# Design review: a nanobody against a DUF3850 domain

The site on this target, a DUF3850 domain-containing protein from Syntrophaceae, mixes acidic and basic side chains with aromatic ones. A binder has to cover nonpolar surface while repaying every charged group that it separates from water. All structures and binding effects described here are computed, with none measured.

Target sequence: MRHELKTDGDVFQAVLDGRKTYELRFDDRDYKIDDELLLREVKYTGEEMRNGKPLVYTGSAILVRVTHILRGPAYGLMEGWVIMSIIRAVKDSQE

Starting nanobody: QVQLVETGGGLVQAGGSLRLSCAASGNIDSNIILGWFRQAPGKQRELVAAIKYDGSPFYADSVKGRFTISRDNTKGSVYLQMNSLKPEDTAVYYCAAFDRSWPPGALDYWGRGTQVTVSS

Predicted complex (target, then binder):
């Protein structure tokens, strides 16, 4: 299963750089190991959009694969939320 | 840009029932999940129930079988029917709206809360 998610620029760069290796989401989609997450970069942060800025996709995206799932409640994570370990999916030079 | 207004809280005896309502205004699209959270004194805020645009619900284990969440997309409203109330259900109940495509905290809207008190 491939899930499309929004990611602001600072977070997007951290994933791209291999510095952010997890995703924290409400499990409304029944996430599973080996699911793919298409992280689409957006121009404005959530706070900016809450304050009236529009949804604008930059055109950049990162494909990652879920390798492990921690389901709340655990370690302070609330019931209903998950932390997913992610790795960059195998890619080629094509887009 | 979502505004949330809760009603229906109050004092009730153990074993009783209450129905909470929340009017959501503004731009509610199919990515918006509506839900109820609660926070008792000295405890962390916790999810009670959430409901997707298509009506699919999620319940915390502590309330399954006792609480029922529903939403009316035409009115932009979400409801929580609370049955078989226990003193441990005493808390401030908050209506919330969040976008399923964002991480928690990034694009969330919260109501002011309504007090529910269950006396033994």
């Amino acid at each position: 299963m491939r899930h499309e998610l929004k990611t602001d620029g600072d977070v997007f760069q951290a994933v791209l750089d291999g510095r952010k290796t997890y995703e924290l989401r409400f499990d409304d989609r029944d996430y599973k190991i080996d699911d793919e997450l298409l992280l689409r970069e957006v121009k404005y942060t959530g706070e900016e959009m809450r304050n009236g800025k529009p949804l604008v996709y930059t055109g950049s995206a990162i494909l990652v694969r879920v390798t492990h799932i921690l389901r709340g409640p655990a370690y302070g994570l609330m019931e209903g939320w998950v932390i997913m370990s992610i790795i960059r999916a195998v890619k080629d030079s094509q887009e | 840009q979502v505004q949330l207004v809760e009603t229906g809280g109050g004092l009730v005896q153990a074993g009783g029932s209450l129905r909470l309502s929340c009017a959501a205004s503004g731009n509610i699209d199919s990515n918006i999940i509506l839900g109820w959270f609660r926070q008792a004194p000295g405890k962390q805020r916790e999810l009670v129930a959430a409901i997707k645009y298509d009506g699919s619900p999620f319940y915390a284990d502590s309330v399954k079988g006792r609480f029922t969440i529903s939403r009316d997309n035409t009115k932009g409203s979400v409801y929580l029917q609370m049955n078989s109330l226990k003193p441990e259900d005493t808390a401030v109940y908050y209506c919330a709206a969040f976008d399923r495509s964002w991480p928690p905290g990034a694009l969330d809207y919260w109501g002011r809360g309504t007090q529910v008190t269950v006396s033994s």

Residues are numbered sequentially along each chain, without an antibody numbering scheme. Each variant is built on and compared with the working design, meaning the best one so far. Initially this is the starting nanobody, for which no reliable binding pose emerges.

## CDR3 and the neighbouring loops

Computationally, the binder carrying W102Y in CDR3 binds comparably to the working design. Tyrosine keeps an aromatic ring and adds a hydroxyl, but neither version settles into a dependable pose. The mutation is not kept.

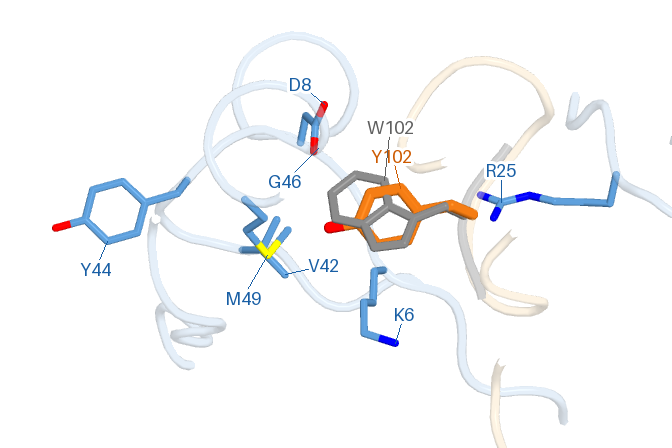
W102Y near target Lys6, Asp8 and Met49, with the old side chain gray, the new one orange and target residues blue, as in all close-ups. Only one of the repeated predictions is pictured each time, with dashes for its possible hydrogen bonds; the description keeps to bonds found in a majority of the models.

The predicted interface with D99T is likely worse than the working design's. This CDR3 position loses its negative charge, though without a trustworthy pose no lost partner can be identified.

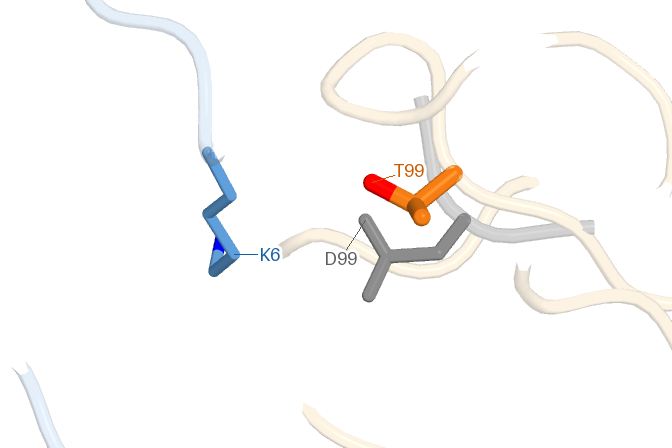
D99T beside target Lys6.

My read on W102R is a probable loss in predicted affinity. A flexible cation replaces a broad ring, and the binder's placement remains uncertain.

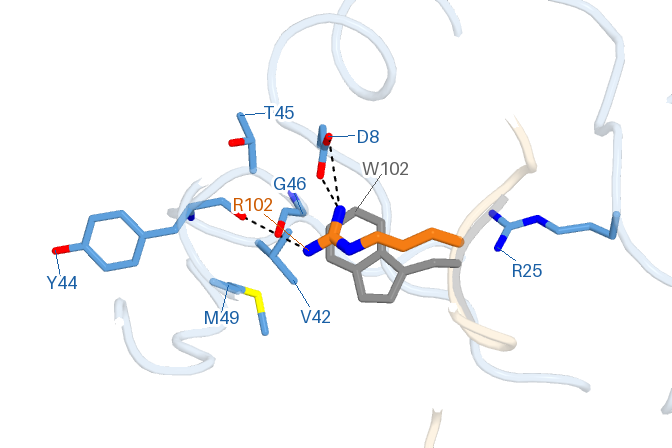
W102R with target Asp8, Arg25 and Met49.

With F98A in place, modelled binding is weaker. Cutting this CDR3 ring back to a methyl group could cost packing or loop support, and the unresolved pose cannot distinguish the two.

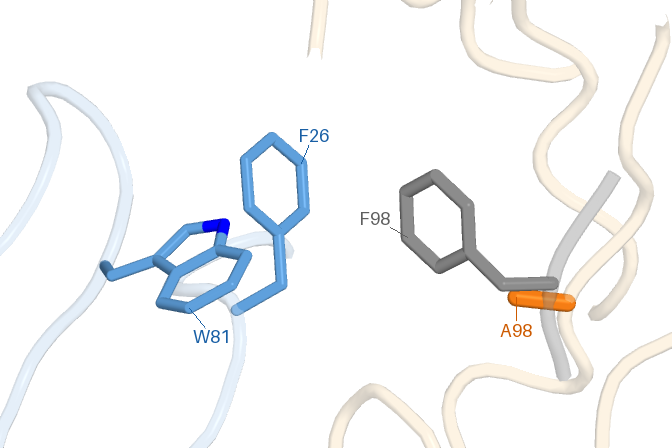
F98A with target Phe26 and Trp81.

The binder carrying P103S is computed to bind about as well as the working design. A credible pose does appear, in which Ser103 rests on target Leu5 and hydrogen-bonds to Glu23 and, backbone to backbone, to Lys6. Serine has the backbone NH that proline lacks, but these contacts bring no clear advantage, so Pro103 stays.

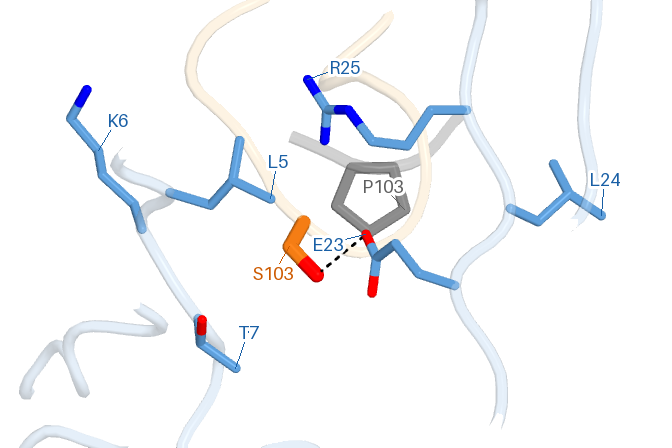
P103S with target Leu5, Lys6 and Glu23.

Combining F58N in CDR2 with W102D gives a predicted interface that is likely worse. Two aromatic residues become small and polar at once, and there is no reliable pose from which to apportion the loss.

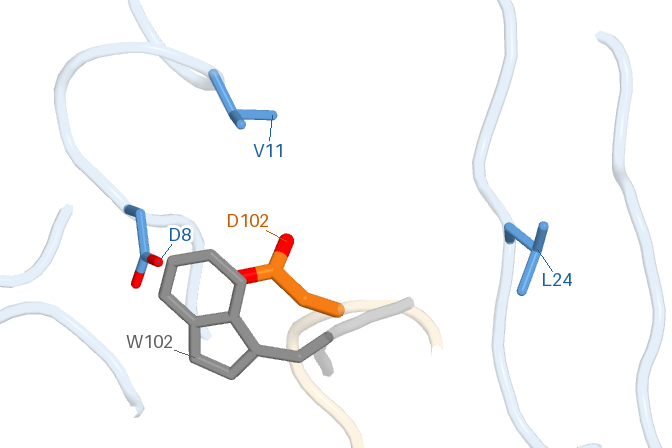
W102D with target Asp8, Val11 and Leu24, the old binder laid onto the new pose.

I read I33V in CDR1, together with F98Y, as probably making no real difference to predicted affinity. Both mutations are conservative, the pose stays undefined, and neither is adopted.

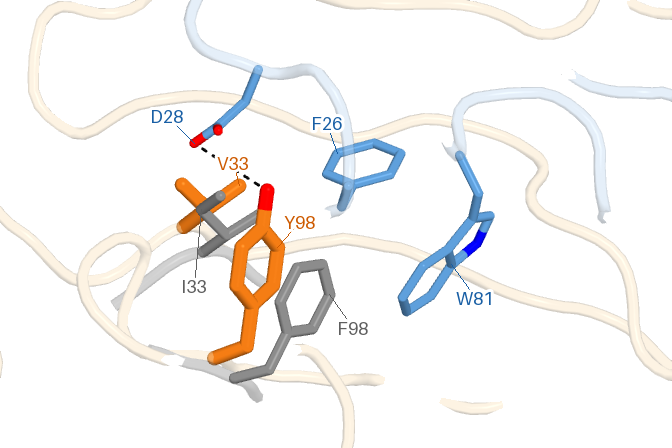
F98Y and I33V with target Phe26, Asp28 and Trp81.

With W102E, the binder is expected to bind more weakly, again with no settled pose. Charges of both signs have now fared poorly at position 102 while tyrosine is tolerated, which suggests a preference for an uncharged ring.

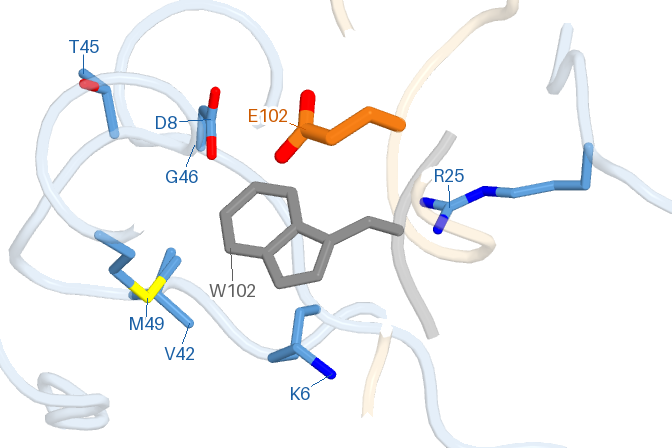
W102E with target Lys6, Asp8 and Arg25.

Computationally, R100I in CDR3 compares unfavorably with the working design. A branched hydrocarbon replaces a long cation, but the placement is too uncertain to explain the result.

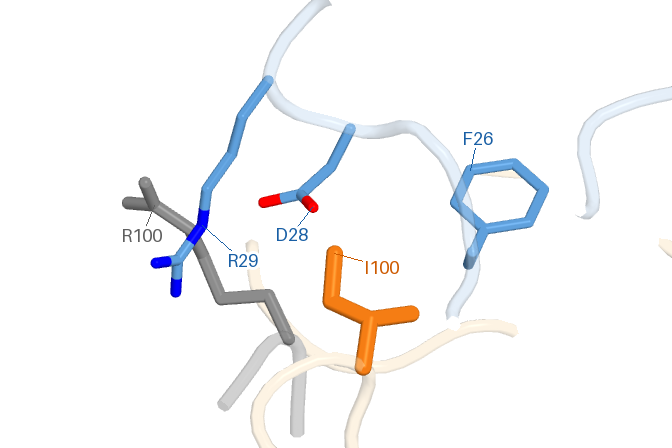
R100I with target Phe26, Asp28 and Arg29.

The modelled interface with R100Y is also likely worse, and still poorly defined. Neither bulky, uncharged replacement helps here, so the starting nanobody remains the working design.

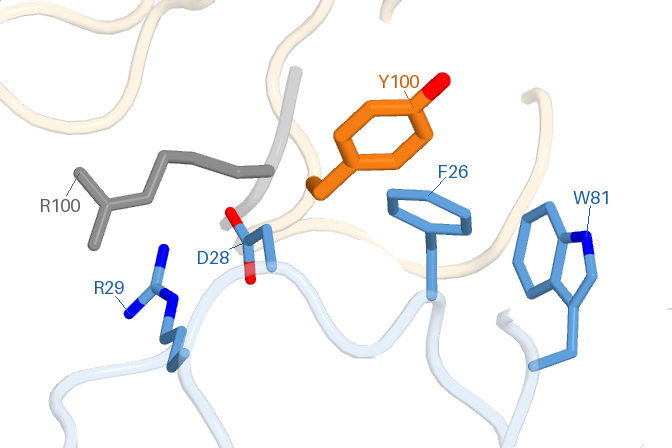
R100Y with target Phe26, Asp28, Arg29 and Trp81.

## CDR3 along the target's strands

My read on P104Y with A106Y, both in CDR3, is a probable gain in predicted affinity. The binder now takes a well-defined pose. Tyr104 pairs its backbone with target Leu24 and packs against Leu24, Met78 and Trp81, while Tyr106 hydrogen-bonds to target Asp8 and lies against Asp8 and Gly46.

Replacing proline frees a backbone NH, and both rings add contact surface, though the gain cannot be assigned to either mutation alone. This variant becomes the working design.

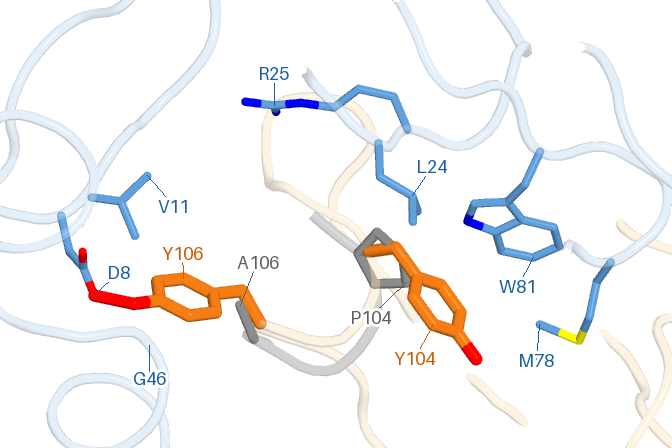
P104Y and A106Y with target Asp8, Leu24, Gly46, Met78 and Trp81.

With R100G in place, predicted binding is stronger. Arg100 forms a salt bridge with target Asp28 and a backbone hydrogen bond to Arg29, but also brings its positive charge close to Arg29. Gly100 only grazes this region, and binder Tyr104 loses contact with target Met78.

Relief of repulsion or extra loop freedom might offset those losses in this version of the loop, but the contacts do not settle the cause. Gly100 is carried forward.

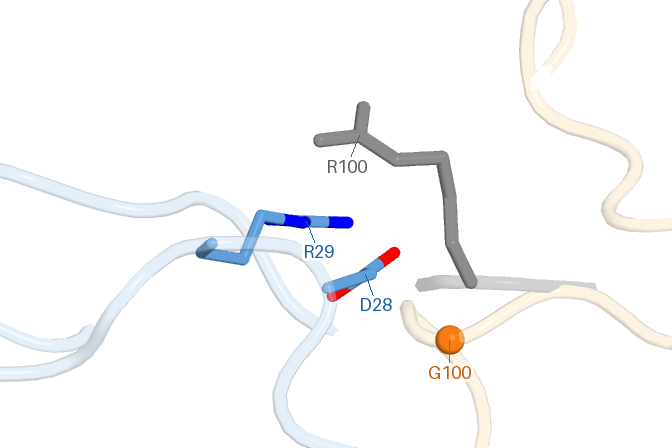
R100G with target Asp28 and Arg29.

The binder carrying I33Q and S101Q is computed to bind far less favorably, and its defined pose disappears. In the working design, Ile33 packs on target Phe26 and Asp28, while Ser101 in CDR3 hydrogen-bonds to Lys6 and Arg25, largely through its backbone. Glutamine makes the first position polar and the second bulkier, and either could be responsible.

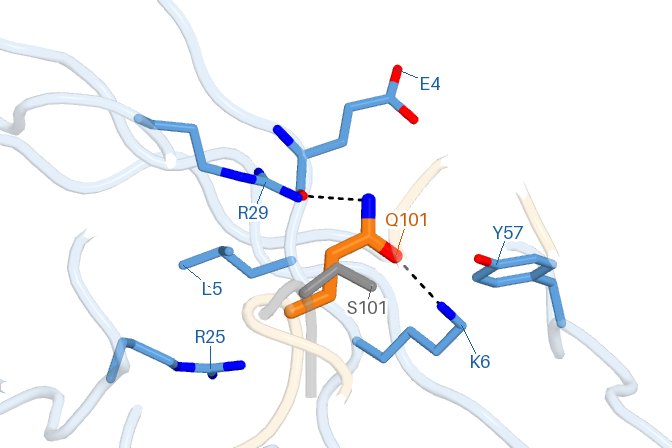
S101Q with target Leu5, Lys6, Arg25 and Arg29.

The predicted interface with S101D is likely better. Asp101 retains serine's backbone hydrogen bonds to target Lys6 and Arg25, packs on Lys6, and adds salt bridges to Lys6 and Arg29. Binder Gly100 also gains a backbone hydrogen bond to Arg29.

A short acid seems well suited to this basic patch, pairing with its charges while leaving the backbone bonds intact. Asp101 joins the working design.

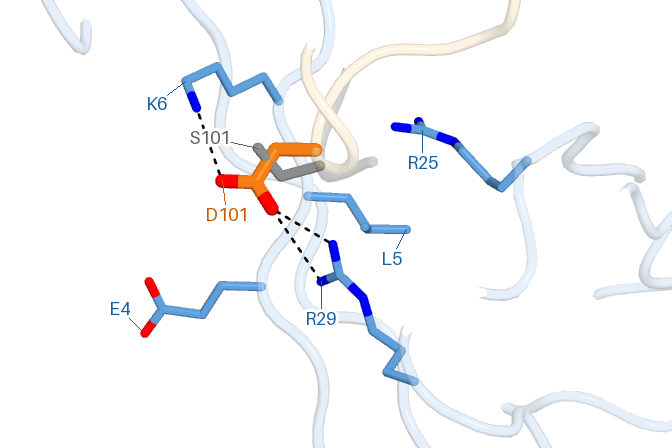
S101D with target Lys6, Arg25 and Arg29.

## The surface around target Phe26 and Trp81

I read I33F as a probable loss in predicted affinity. Phe33 touches the same target residues as isoleucine, Phe26 and Asp28, but the surrounding contacts change. Binder Ala50 leaves Phe26, and Lys52 loses its hydrogen bond to the Asp28 backbone.

Binder Gln44 gains a bond to the backbone of target Gly76 and Tyr104 regains Met78, apparently without compensating. The larger ring may push its neighbours off the target, and Ile33 stays.

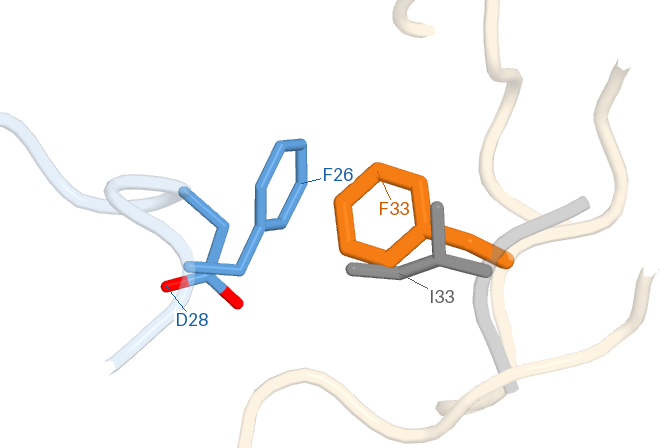
I33F with target Phe26 and Asp28.

With Y104L, modelled binding is stronger. Tyr104 packs on target Leu24 and Trp81, whereas Leu104 keeps only the Trp81 contact. The contacts alone do not explain the gain, although a compact hydrophobe may fit against the tryptophan more comfortably. Leu104 is carried forward.

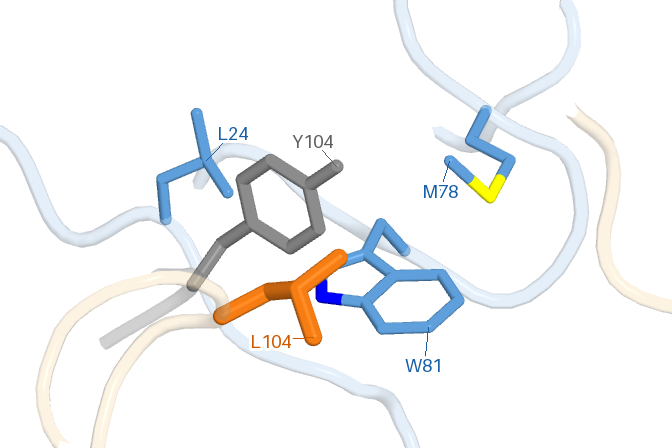
Y104L with target Leu24, Met78 and Trp81.

Computationally, the binder carrying F58Q and L104M binds less well than the working design. Phe58 covers target Phe26, Glu79 and Gly80, while Gln58 keeps only Phe26 and adds a hydrogen bond to the Asp27 backbone. Met104 meets Trp81 as leucine does.

Elsewhere, binder Leu47 loses target Trp81 and Tyr109 loses Arg50. Reduced packing is a plausible cause, but the two mutations cannot be separated, and both are dropped.

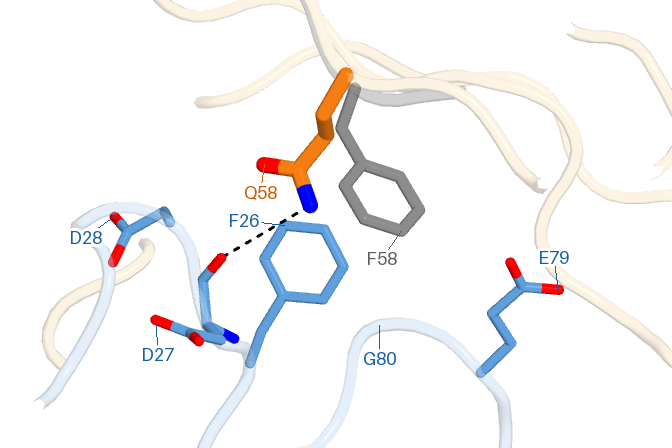
F58Q with target Phe26, Asp27, Glu79 and Gly80.

## The surface around target Lys6 and Asp8

The predicted interface with D101N and Y106A is likely far worse. Asn101 touches target Leu5 and hydrogen-bonds to Arg25 and Arg29, but gives up aspartate's salt bridges and its backbone pairing with Lys6. Tyr106, by now only lightly touching the target, becomes an alanine whose backbone bonds to Arg50.

Binder Gly100 also loses its bond to target Arg29, and Trp102 leaves Thr7. Losing the acid fits the earlier benefit of S101D, though Y106A may contribute. The working design is unchanged.

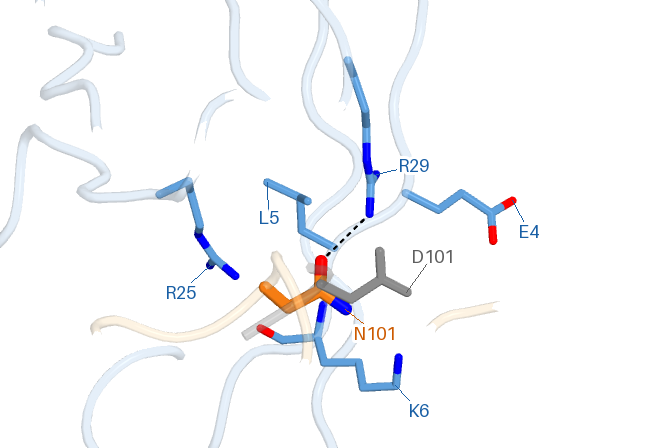
D101N with target Leu5, Lys6, Arg25 and Arg29.

My read on G100R with W102Y is a probable large gain in predicted affinity. Arg100 keeps glycine's backbone bond to target Arg29 and restores the Asp28 salt bridge, despite the like charge nearby. Trp102 packs on target Lys6, Thr7, Val42 and Met49. Tyr102 keeps Lys6 and Met49, and both packs against and hydrogen-bonds to Asp8 and the Gly46 backbone.

Binder Asp101 gains packing on target Leu5, and Tyr106 pairs its backbone with Glu47. Earlier, W102Y made no difference and removing Arg100 helped, so context evidently matters. Perhaps Asp101 now tempers the repulsion between the arginines, but no variant isolates this. Both mutations are kept.

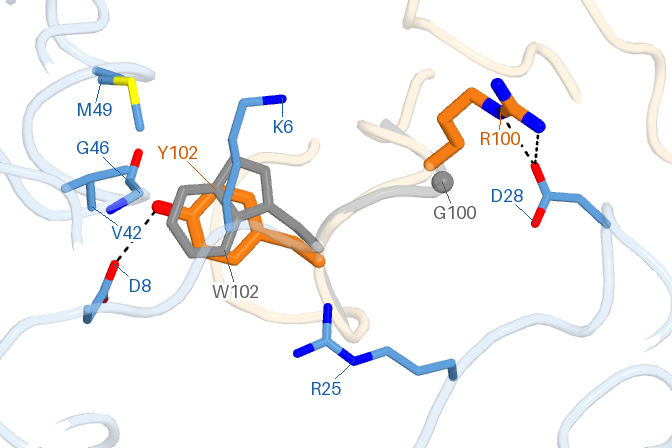
W102Y and G100R with target Lys6, Asp8, Asp28, Arg29's neighbour Arg25, and Gly46.

## The assembled interface

That variant is the best overall, with a well-defined pose and predicted binding far better than the start's. Its net mutations are S101D, W102Y, P104L and A106Y, since position 100 has returned to arginine.

Final nanobody: QVQLVETGGGLVQAGGSLRLSCAASGNIDSNIILGWFRQAPGKQRELVAAIKYDGSPFYADSVKGRFTISRDNTKGSVYLQMNSLKPEDTAVYYCAAFDRDYPLGYLDYWGRGTQVTVSS

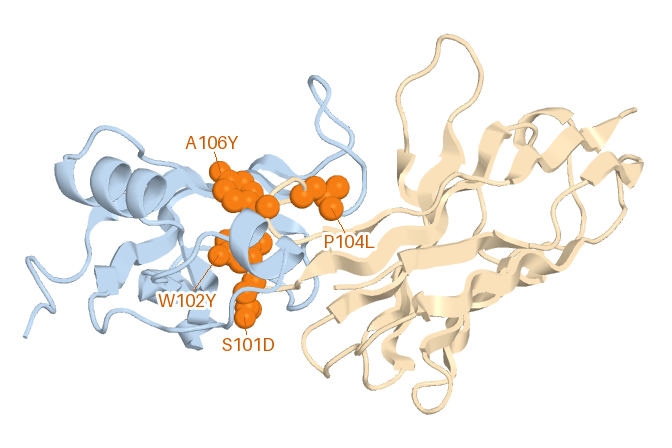
The final complex, with the target pale blue, the binder pale orange and side chains that differ from the start as orange spheres.

## What this target wants

The predictions favor a CDR3 that pairs its backbone with target Lys6 and matches the surrounding charges. The clearest preference is a short acid at binder position 101, reaching Lys6 and Arg29, with Asp99 also engaging Lys6. Tyr102 supplies a ring and hydrogen bonds at target Asp8 and Gly46, and Tyr106 covers Asp8 and Val11. Arg100 complements target Asp28, although its value appears to depend on the rest of the loop.

They also favor nonpolar cover for target Phe26 and Trp81. Binder Ile33, Phe58 and Phe98, framework residues Phe37 and Leu47, and a compact Leu104 provide it.

The modelled results argue against charge at position 102, bulky uncharged residues at 100, a larger ring at 33, and removing the acid at 99 or the ring at 98. Polar replacements at 33 and 58 and amides at 101 also fare poorly, though only in combination with other mutations. Preferences seen before the pose is defined are the least certain and deserve retesting in the finished loop.